Client: A helix tyrosine, with a run of leucines and glycines just beyond it, marks this site on hexulose-6-phosphate isomerase from Spirochaetota. What does a nanobody need there?

The target sequence is: MSKLEKKIQKLLSQPNDIAYDELRYVLLGLGCVERNGGRGSHVVFVHSVTGERITVPVQKPVKRCYIVQVIKMFGLKEKYDEIAGRLS

The starting nanobody is: QVQLVESGGGVVQPGRSLRLSCAASGSIDNIIMMGWYRQAPGKQRELVASILIILGRINYADSVKGRFTISRDNSKNTMYLQMNSLKPEDTAVYYCYARVLDPENETDPETYTYWGQGTQVTVSS

Consultant: All structures and binding outcomes here come from computation, not measurement. Numbering runs sequentially along each chain, without an antibody scheme. The nanobody's CDR3 loop lies over that tyrosine, target Tyr25, while CDR1 meets target Gly29 and Gly31 and CDR2 covers target Leu30 and its surroundings.

Client: The first mutant changes binder Leu101 to Phe, Asp108 to Val and Pro109 to Gly. Leu101 rests on target Tyr25 and Leu28, Asp108 forms a salt bridge with target Arg24, and Pro109 touches Tyr25 and makes a backbone hydrogen bond to Arg24. What happens?

Consultant: It scores far below the start, with no reliable pose. Lost charge pairing, extra bulk or a looser loop could each contribute.

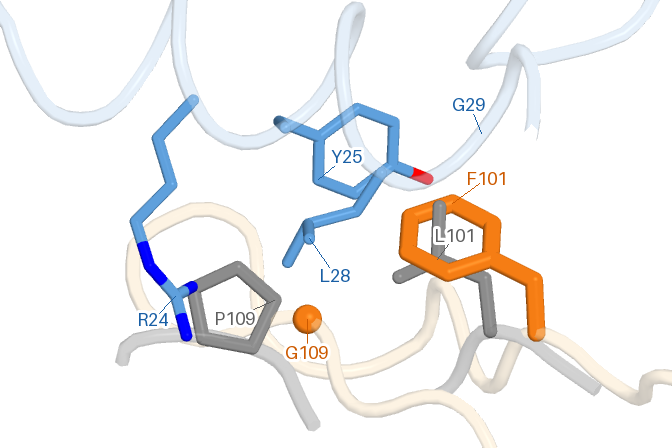
Leu101 to Phe and Pro109 to Gly are shown near target Arg24, Tyr25 and Leu28, with old side chains gray, new ones orange and target residues blue. Throughout, dashed lines are the polar contacts of just the one model drawn; the text goes by what most predictions agree on, which may be fewer bonds.

Client: What about Ser50 to Val with Leu101 to Asn? Ser50 grazes target Val49, and Leu101 has its Tyr25 and Leu28 contacts.

Consultant: The pair is predicted to destabilize the complex. Val50 settles against Val49 and nearby CDR2 contacts shift, but Asn101 only skims target Leu4, Tyr25 and Gly29. A polar amide probably suits that hydrophobic patch poorly.

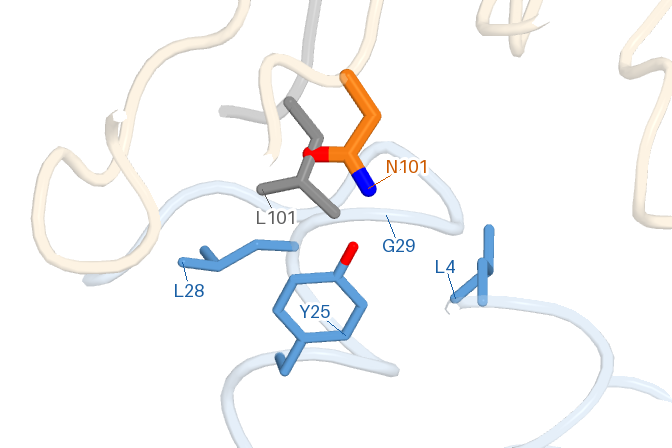
Leu101 to Asn is shown beside target Leu4, Tyr25 and Leu28.

Client: And Leu101 to Tyr with Pro109 to Gly, where both originals touch target Tyr25?

Consultant: This falls far below the start and cannot be placed with confidence. It shares a ring at 101 and glycine at 109 with the first mutant, so crowding and flexibility are both suspects.

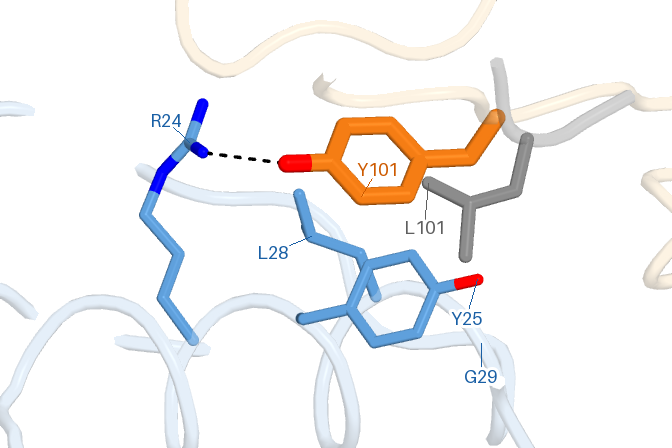
Leu101 to Tyr is shown near target Tyr25 and Leu28.

Client: Next come Leu52 to Ser, Asn59 to Tyr and Thr107 to Ser. Leu52 sits against target Leu30, Asn59 against target Val49, and Thr107 brushes target Asp21.

Consultant: The mutant scores below the start. Ser52 hydrogen-bonds to the Leu30 backbone, but Tyr59 and Ser107 make only glancing contact, and binder Arg57 loses its bond to the backbone of target Phe74. The new bond may not repay the lost packing.

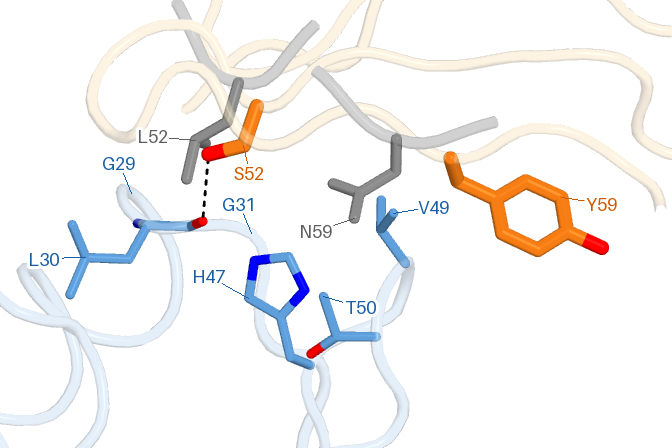
Leu52 to Ser and Asn59 to Tyr appear near target Leu30, His47 and Val49.

Client: How about Leu52 to Ala, Ile54 to Phe and Glu106 to Val? On the target, Leu52 meets Leu30, Ile54 meets Leu4, Glu5 and Ile8, and Glu106 forms salt bridges with Lys3 and Lys7.

Consultant: Together they are predicted to stabilize the complex, making this the best design so far. Phe54 spans target Glu5, Ile8, Leu30, Lys79 and Ile83, Ala52 keeps only light contact, and Val106 lies against Lys3 and Lys7. Binder Leu55 gains target His47, and Arg57 gains target Thr50 and Glu52. The ring plausibly fills the space between helices while alanine makes room, though no replacement is tested alone.

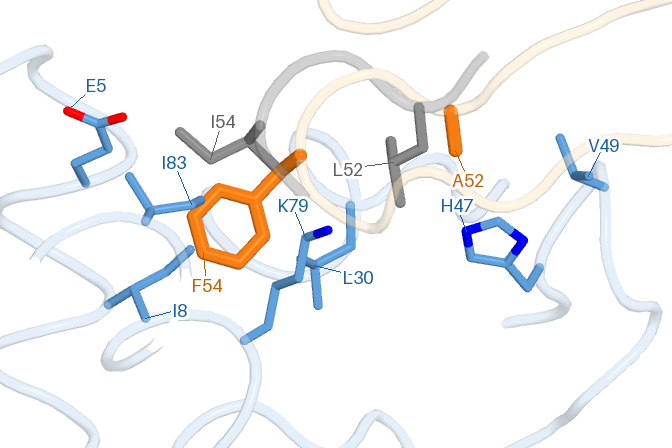
Ile54 to Phe and Leu52 to Ala appear among target Ile8, Leu30, Lys79 and Ile83.

Client: From there, take Ile32 to Ser, Arg99 to Leu and Pro103 to Tyr. Ile32 covers target Gly29, Arg99 hydrogen-bonds to target Ser48 and the Gly31 backbone, and Pro103's backbone bonds to target Lys3.

Consultant: The set is predicted to destabilize the complex greatly. No dependable pose emerges, perhaps because several anchors change at once.

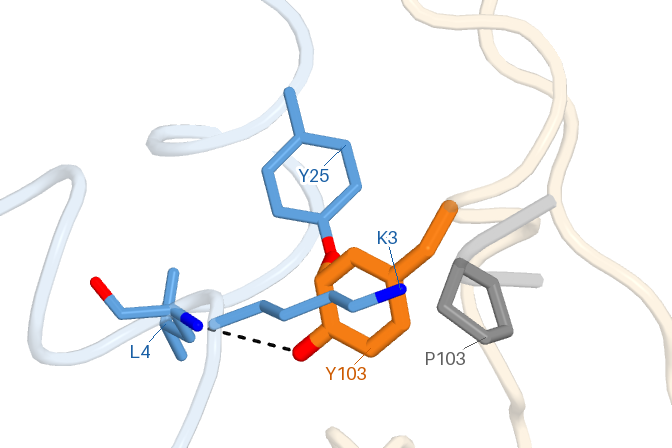
Pro103 to Tyr is shown near target Lys3, Leu4 and Tyr25.

Client: What of Thr107 to Glu with Pro109 to Ala? Thr107 grazes target Asp21, while Pro109 bonds to target Arg24 and now lies on Tyr25 and Leu28.

Consultant: It scores above the best design so far, and both replacements are carried forward. Glu107 still only grazes Asp21, and Ala109 keeps the backbone bond and Tyr25 but gives up Leu28. These contacts don't explain the gain.

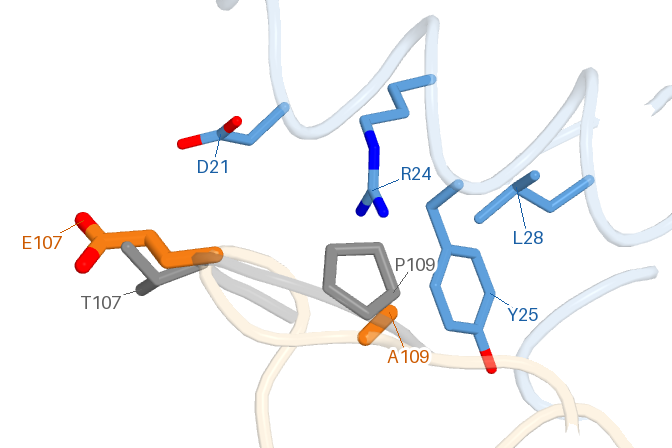
Pro109 to Ala and Thr107 to Glu appear beside target Asp21, Arg24 and Tyr25.

Client: Consider Ile32 to Thr, Thr111 to Asn and Thr113 to Asp. Ile32 covers target Gly29, Thr111 skims target Leu28, and Thr113 has no lasting partner.

Consultant: The result is about level, so they are not kept. Thr32 still covers Gly29, Asn111 bonds to the backbone of target Cys32, and Asp113 stays free. Binder Phe54 gains target Leu4 while binder Met33 loses target Gly31, so the changes may cancel.

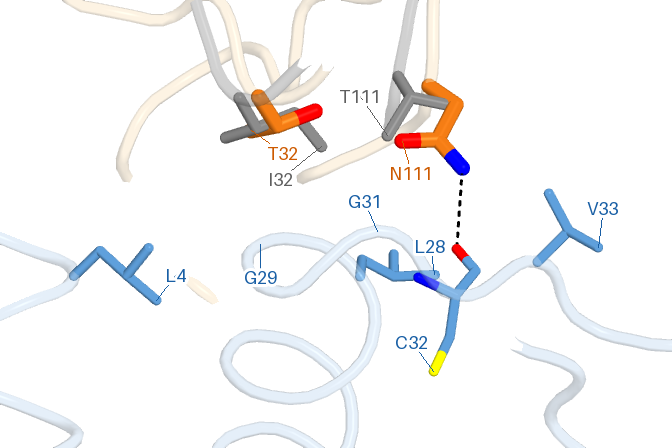
Ile32 to Thr and Thr111 to Asn appear near target Leu28, Gly29 and Cys32.

Client: And Met33 to Arg, Asn59 to Tyr and Ala109 to Leu? Met33 lies on target Gly31, Ser48 and Val49, Asn59 on Val49, and Ala109 meets target Arg24 and Tyr25.

Consultant: That scores far below the best design so far and lacks a trustworthy pose. Every side chain grows, so crowding is plausible, as is a cost for burying arginine's charge.

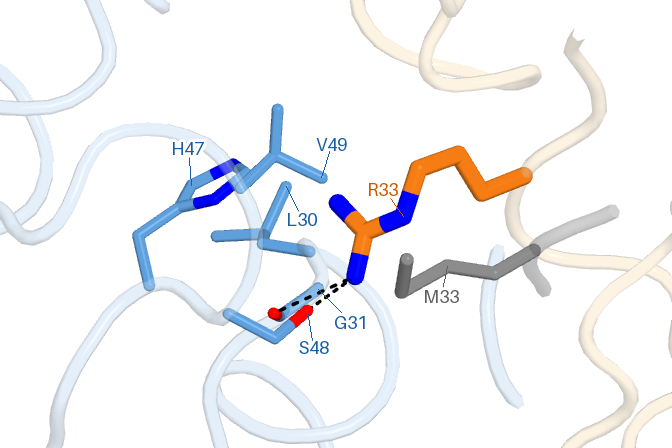
Met33 to Arg is shown beside target Gly31, Ser48 and Val49.

Client: How do Gly56 to Arg, Asn59 to Thr and Glu104 to Ile fare? Gly56 brushes target Lys79, Asn59 rests on target Val49, and Glu104 brushes target Lys3.

Consultant: They make little difference and are left behind. Arg56 remains peripheral, Thr59 keeps Val49, and Ile104 bonds to Lys3 through its backbone, while binder Phe54 loses target Glu5. Threonine, being near asparagine in size, probably does the same job.

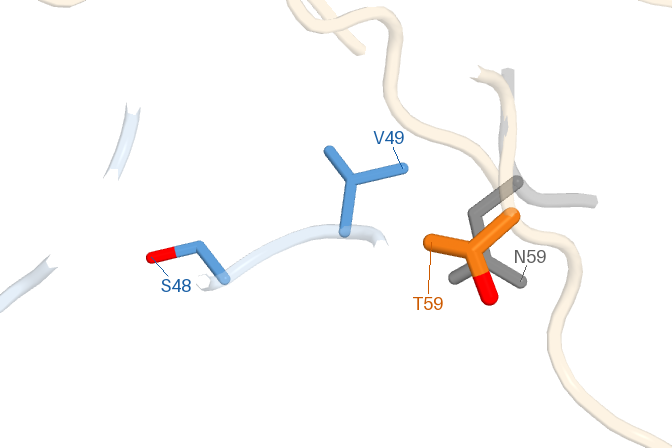
Asn59 to Thr is shown next to target Ser48 and Val49.

Client: Now take Ser50 to Asp, Arg57 to Lys and Leu101 to Phe. On the target, Ser50 grazes Val49 and Leu101 covers Tyr25 and Leu28. Arg57 touches Thr50, pairs with Glu52 and bonds to the Phe74 backbone.

Consultant: This combination is predicted to destabilize the complex. Lys57 retains only Thr50, Asp50 skims target Ser48 and Val49, and Phe101 keeps leucine's partners while adding target Gly29. An unpaired charge near Val49 or an awkward fit for the ring could be responsible.

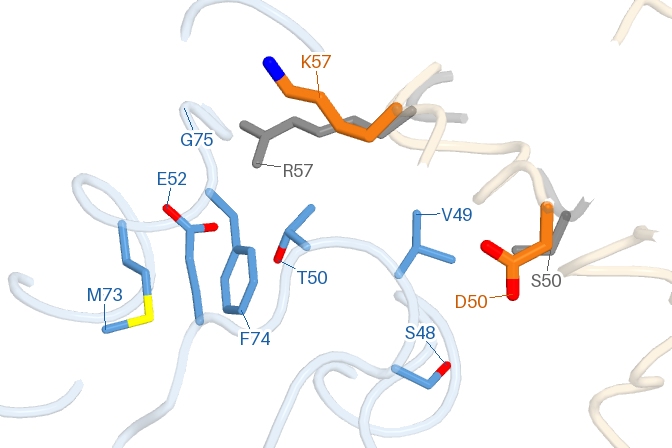
Arg57 to Lys and Ser50 to Asp appear near target Val49, Thr50, Glu52 and Phe74.

Client: What about Asn59 to Lys with Arg99 to Leu? Asn59 meets target Val49, and Arg99 bonds to target Gly31 and Ser48.

Consultant: It scores below the best design so far. Lys59 still reaches Val49, but Leu99 has no stable contact, and binder Met33 slips off Val49. The likeliest cost is arginine's hydrogen bonds, which a leucine side chain cannot make.

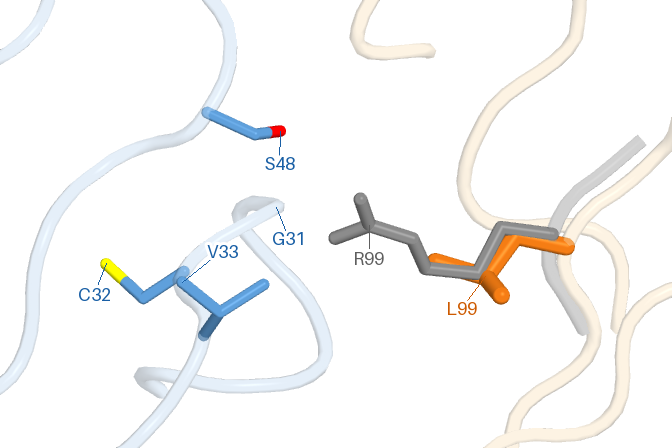
Arg99 to Leu is shown near target Gly31 and Ser48.

Client: And Arg57 to Ala with Asp108 to Glu? Arg57 engages target Thr50, Glu52 and Phe74, while Asp108 by now has no regular partner.

Consultant: The prediction is essentially unchanged, and neither is adopted. Ala57 touches target Val49 instead, and Glu108 stays free. Arginine's polar contacts look dispensable here, perhaps because water competes for them.

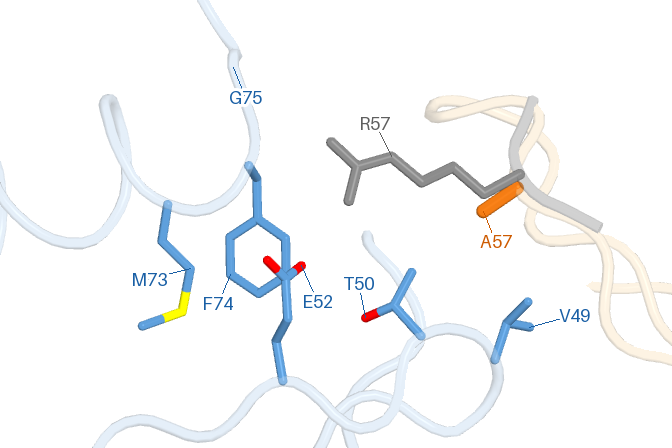
Arg57 to Ala is shown near target Val49, Glu52 and Phe74.

Client: What follows from Asp102 to Glu and Glu110 to Tyr? The originals just reach target Tyr25 and Arg24, respectively.

Consultant: The mutant roughly ties with the best design so far, which stays. Glu102 has no persistent contact, and Tyr110 only brushes target Arg24 and Leu28. Both positions seem marginal.

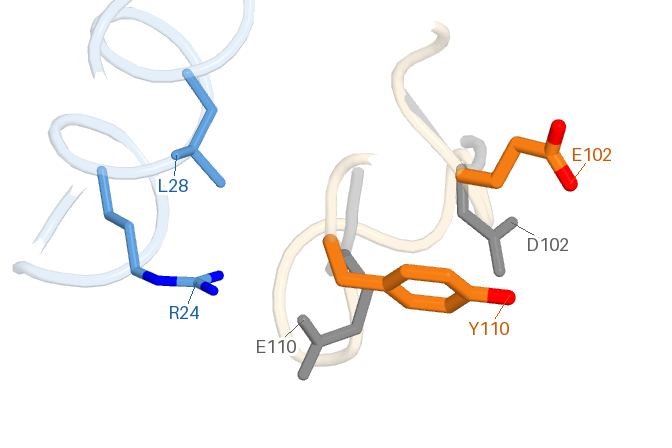
Glu110 to Tyr and Asp102 to Glu appear with target Arg24 and Leu28.

Client: Consider Leu55 to Lys, Leu101 to Lys and Glu107 to Arg. Leu55 nestles among target Leu30, His47 and Phe74, Leu101 covers target Tyr25 and Leu28, and Glu107 grazes target Asp21.

Consultant: These are predicted to destabilize the complex severely, leaving the pose uncertain. Putting charges into hydrophobic patches is the probable cause, though the replacements cannot be separated.

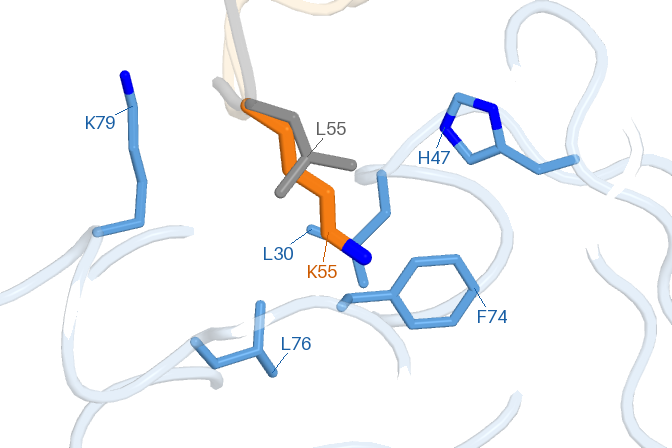
Leu55 to Lys is overlaid on the earlier design's pose near target Leu30, His47 and Phe74.

Client: Suppose Arg57 to Ala comes with Ile58 to Thr? Arg57 has the same target partners, Thr50, Glu52 and Phe74, and Ile58 skims target Val49.

Consultant: It scores about the same and is not retained. Both new residues make only faint contact around Val49, and binder Met33 loses target Gly31. Again, Arg57 appears optional.

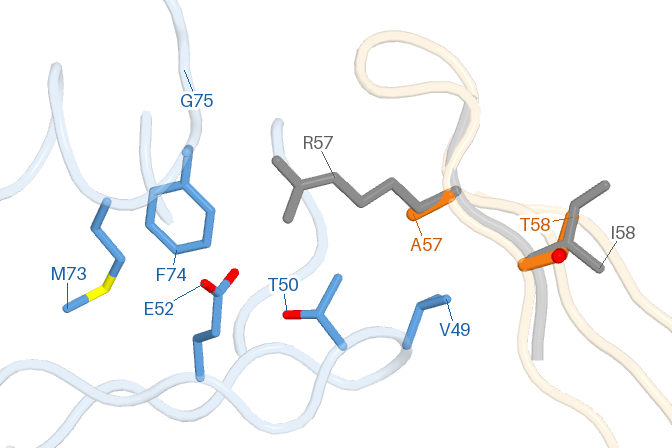
Arg57 to Ala and Ile58 to Thr appear near target Val49, Thr50 and Glu52.

Client: How about Leu55 to Ser with Arg99 to Ser? Leu55 contacts target Leu30, His47 and Phe74, and Arg99 bonds to target Gly31 and Ser48.

Consultant: The pair lands far below the best design so far, without a credible pose. Serine is presumably too small and polar to replace leucine's packing, and too short to match arginine's reach.

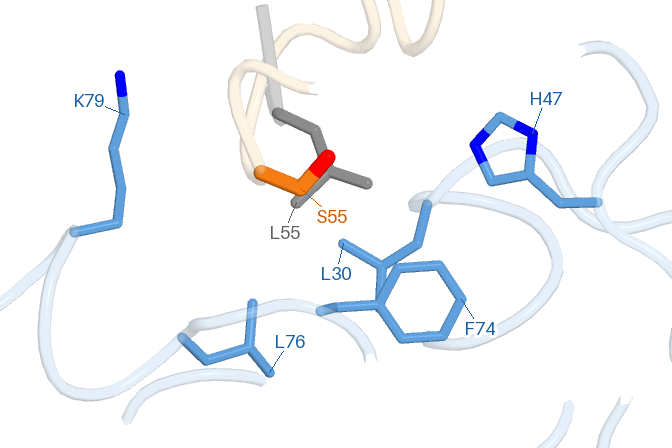
Leu55 to Ser is shown among target Leu30, His47 and Phe74.

Client: And Ile58 to Val with Ala109 to Ser? Ile58 skims target Val49, while Ala109 bonds to target Arg24 and touches Tyr25.

Consultant: There is no appreciable change, so neither is kept. Both preserve the old contacts, as might be expected when the hydrogen bond comes from the backbone.

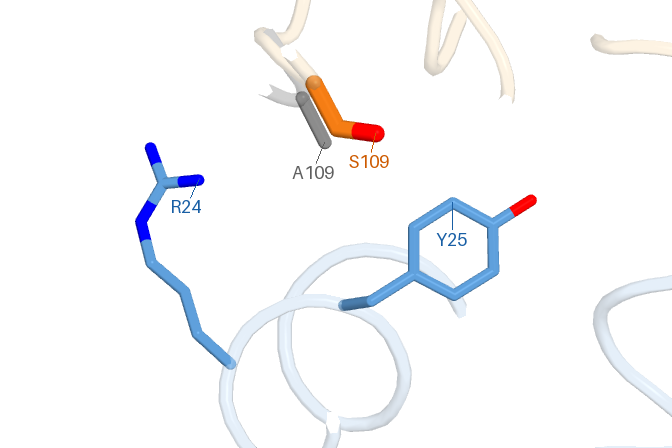
Ala109 to Ser is shown beside target Arg24 and Tyr25.

Client: Which design is best overall?

Consultant: The one carrying Leu52 to Ala, Ile54 to Phe, Glu106 to Val, Thr107 to Glu and Pro109 to Ala. It scores far above the start, with moderate confidence in the predicted interface. Its Val106 now rests on target Asp21, Glu22 and Tyr25.

Its sequence is: QVQLVESGGGVVQPGRSLRLSCAASGSIDNIIMMGWYRQAPGKQRELVASIAIFLGRINYADSVKGRFTISRDNSKNTMYLQMNSLKPEDTAVYYCYARVLDPENVEDAETYTYWGQGTQVTVSS

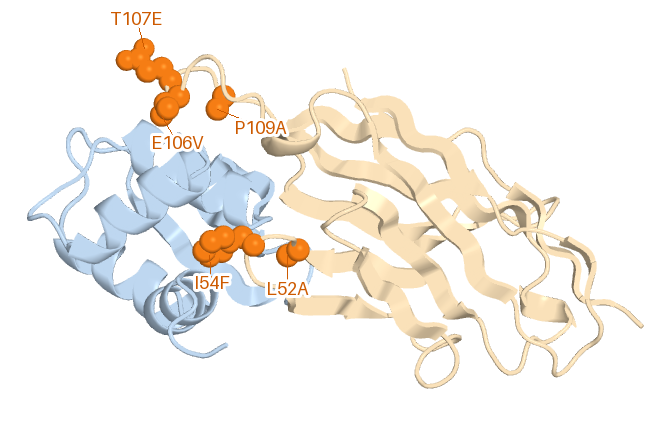
The whole final complex shows the target pale blue, the binder pale orange and side chains that differ from the start as orange spheres.

Client: So what does this target want from a binder?

Consultant: The predictions favor hydrophobic packing supported by well-placed hydrogen bonds, although the replacements come in groups and individual roles are inferred. In CDR2, they favor aromatic Phe54 against target Ile8, Leu30 and Ile83, accompanied by small Ala52, and aliphatic Leu55 against target Leu30, His47 and Phe74. Binder Met33 covers target Gly31 and Ser48, where binder Arg99 supplies a long hydrogen-bond donor. Around target Tyr25, they favor leucine at binder position 101, valine at 106 and a small alanine or serine at 109.

Binder positions 57 and 58 tolerate change, as do peripheral ones such as 102 and 110, and salt bridges seem less important than packing. The predictions disfavor combinations that put polar or charged residues at 55 or 101, rings at 101, bulkier residues at 33 and 109, glycine at 109, or shorter side chains at 99.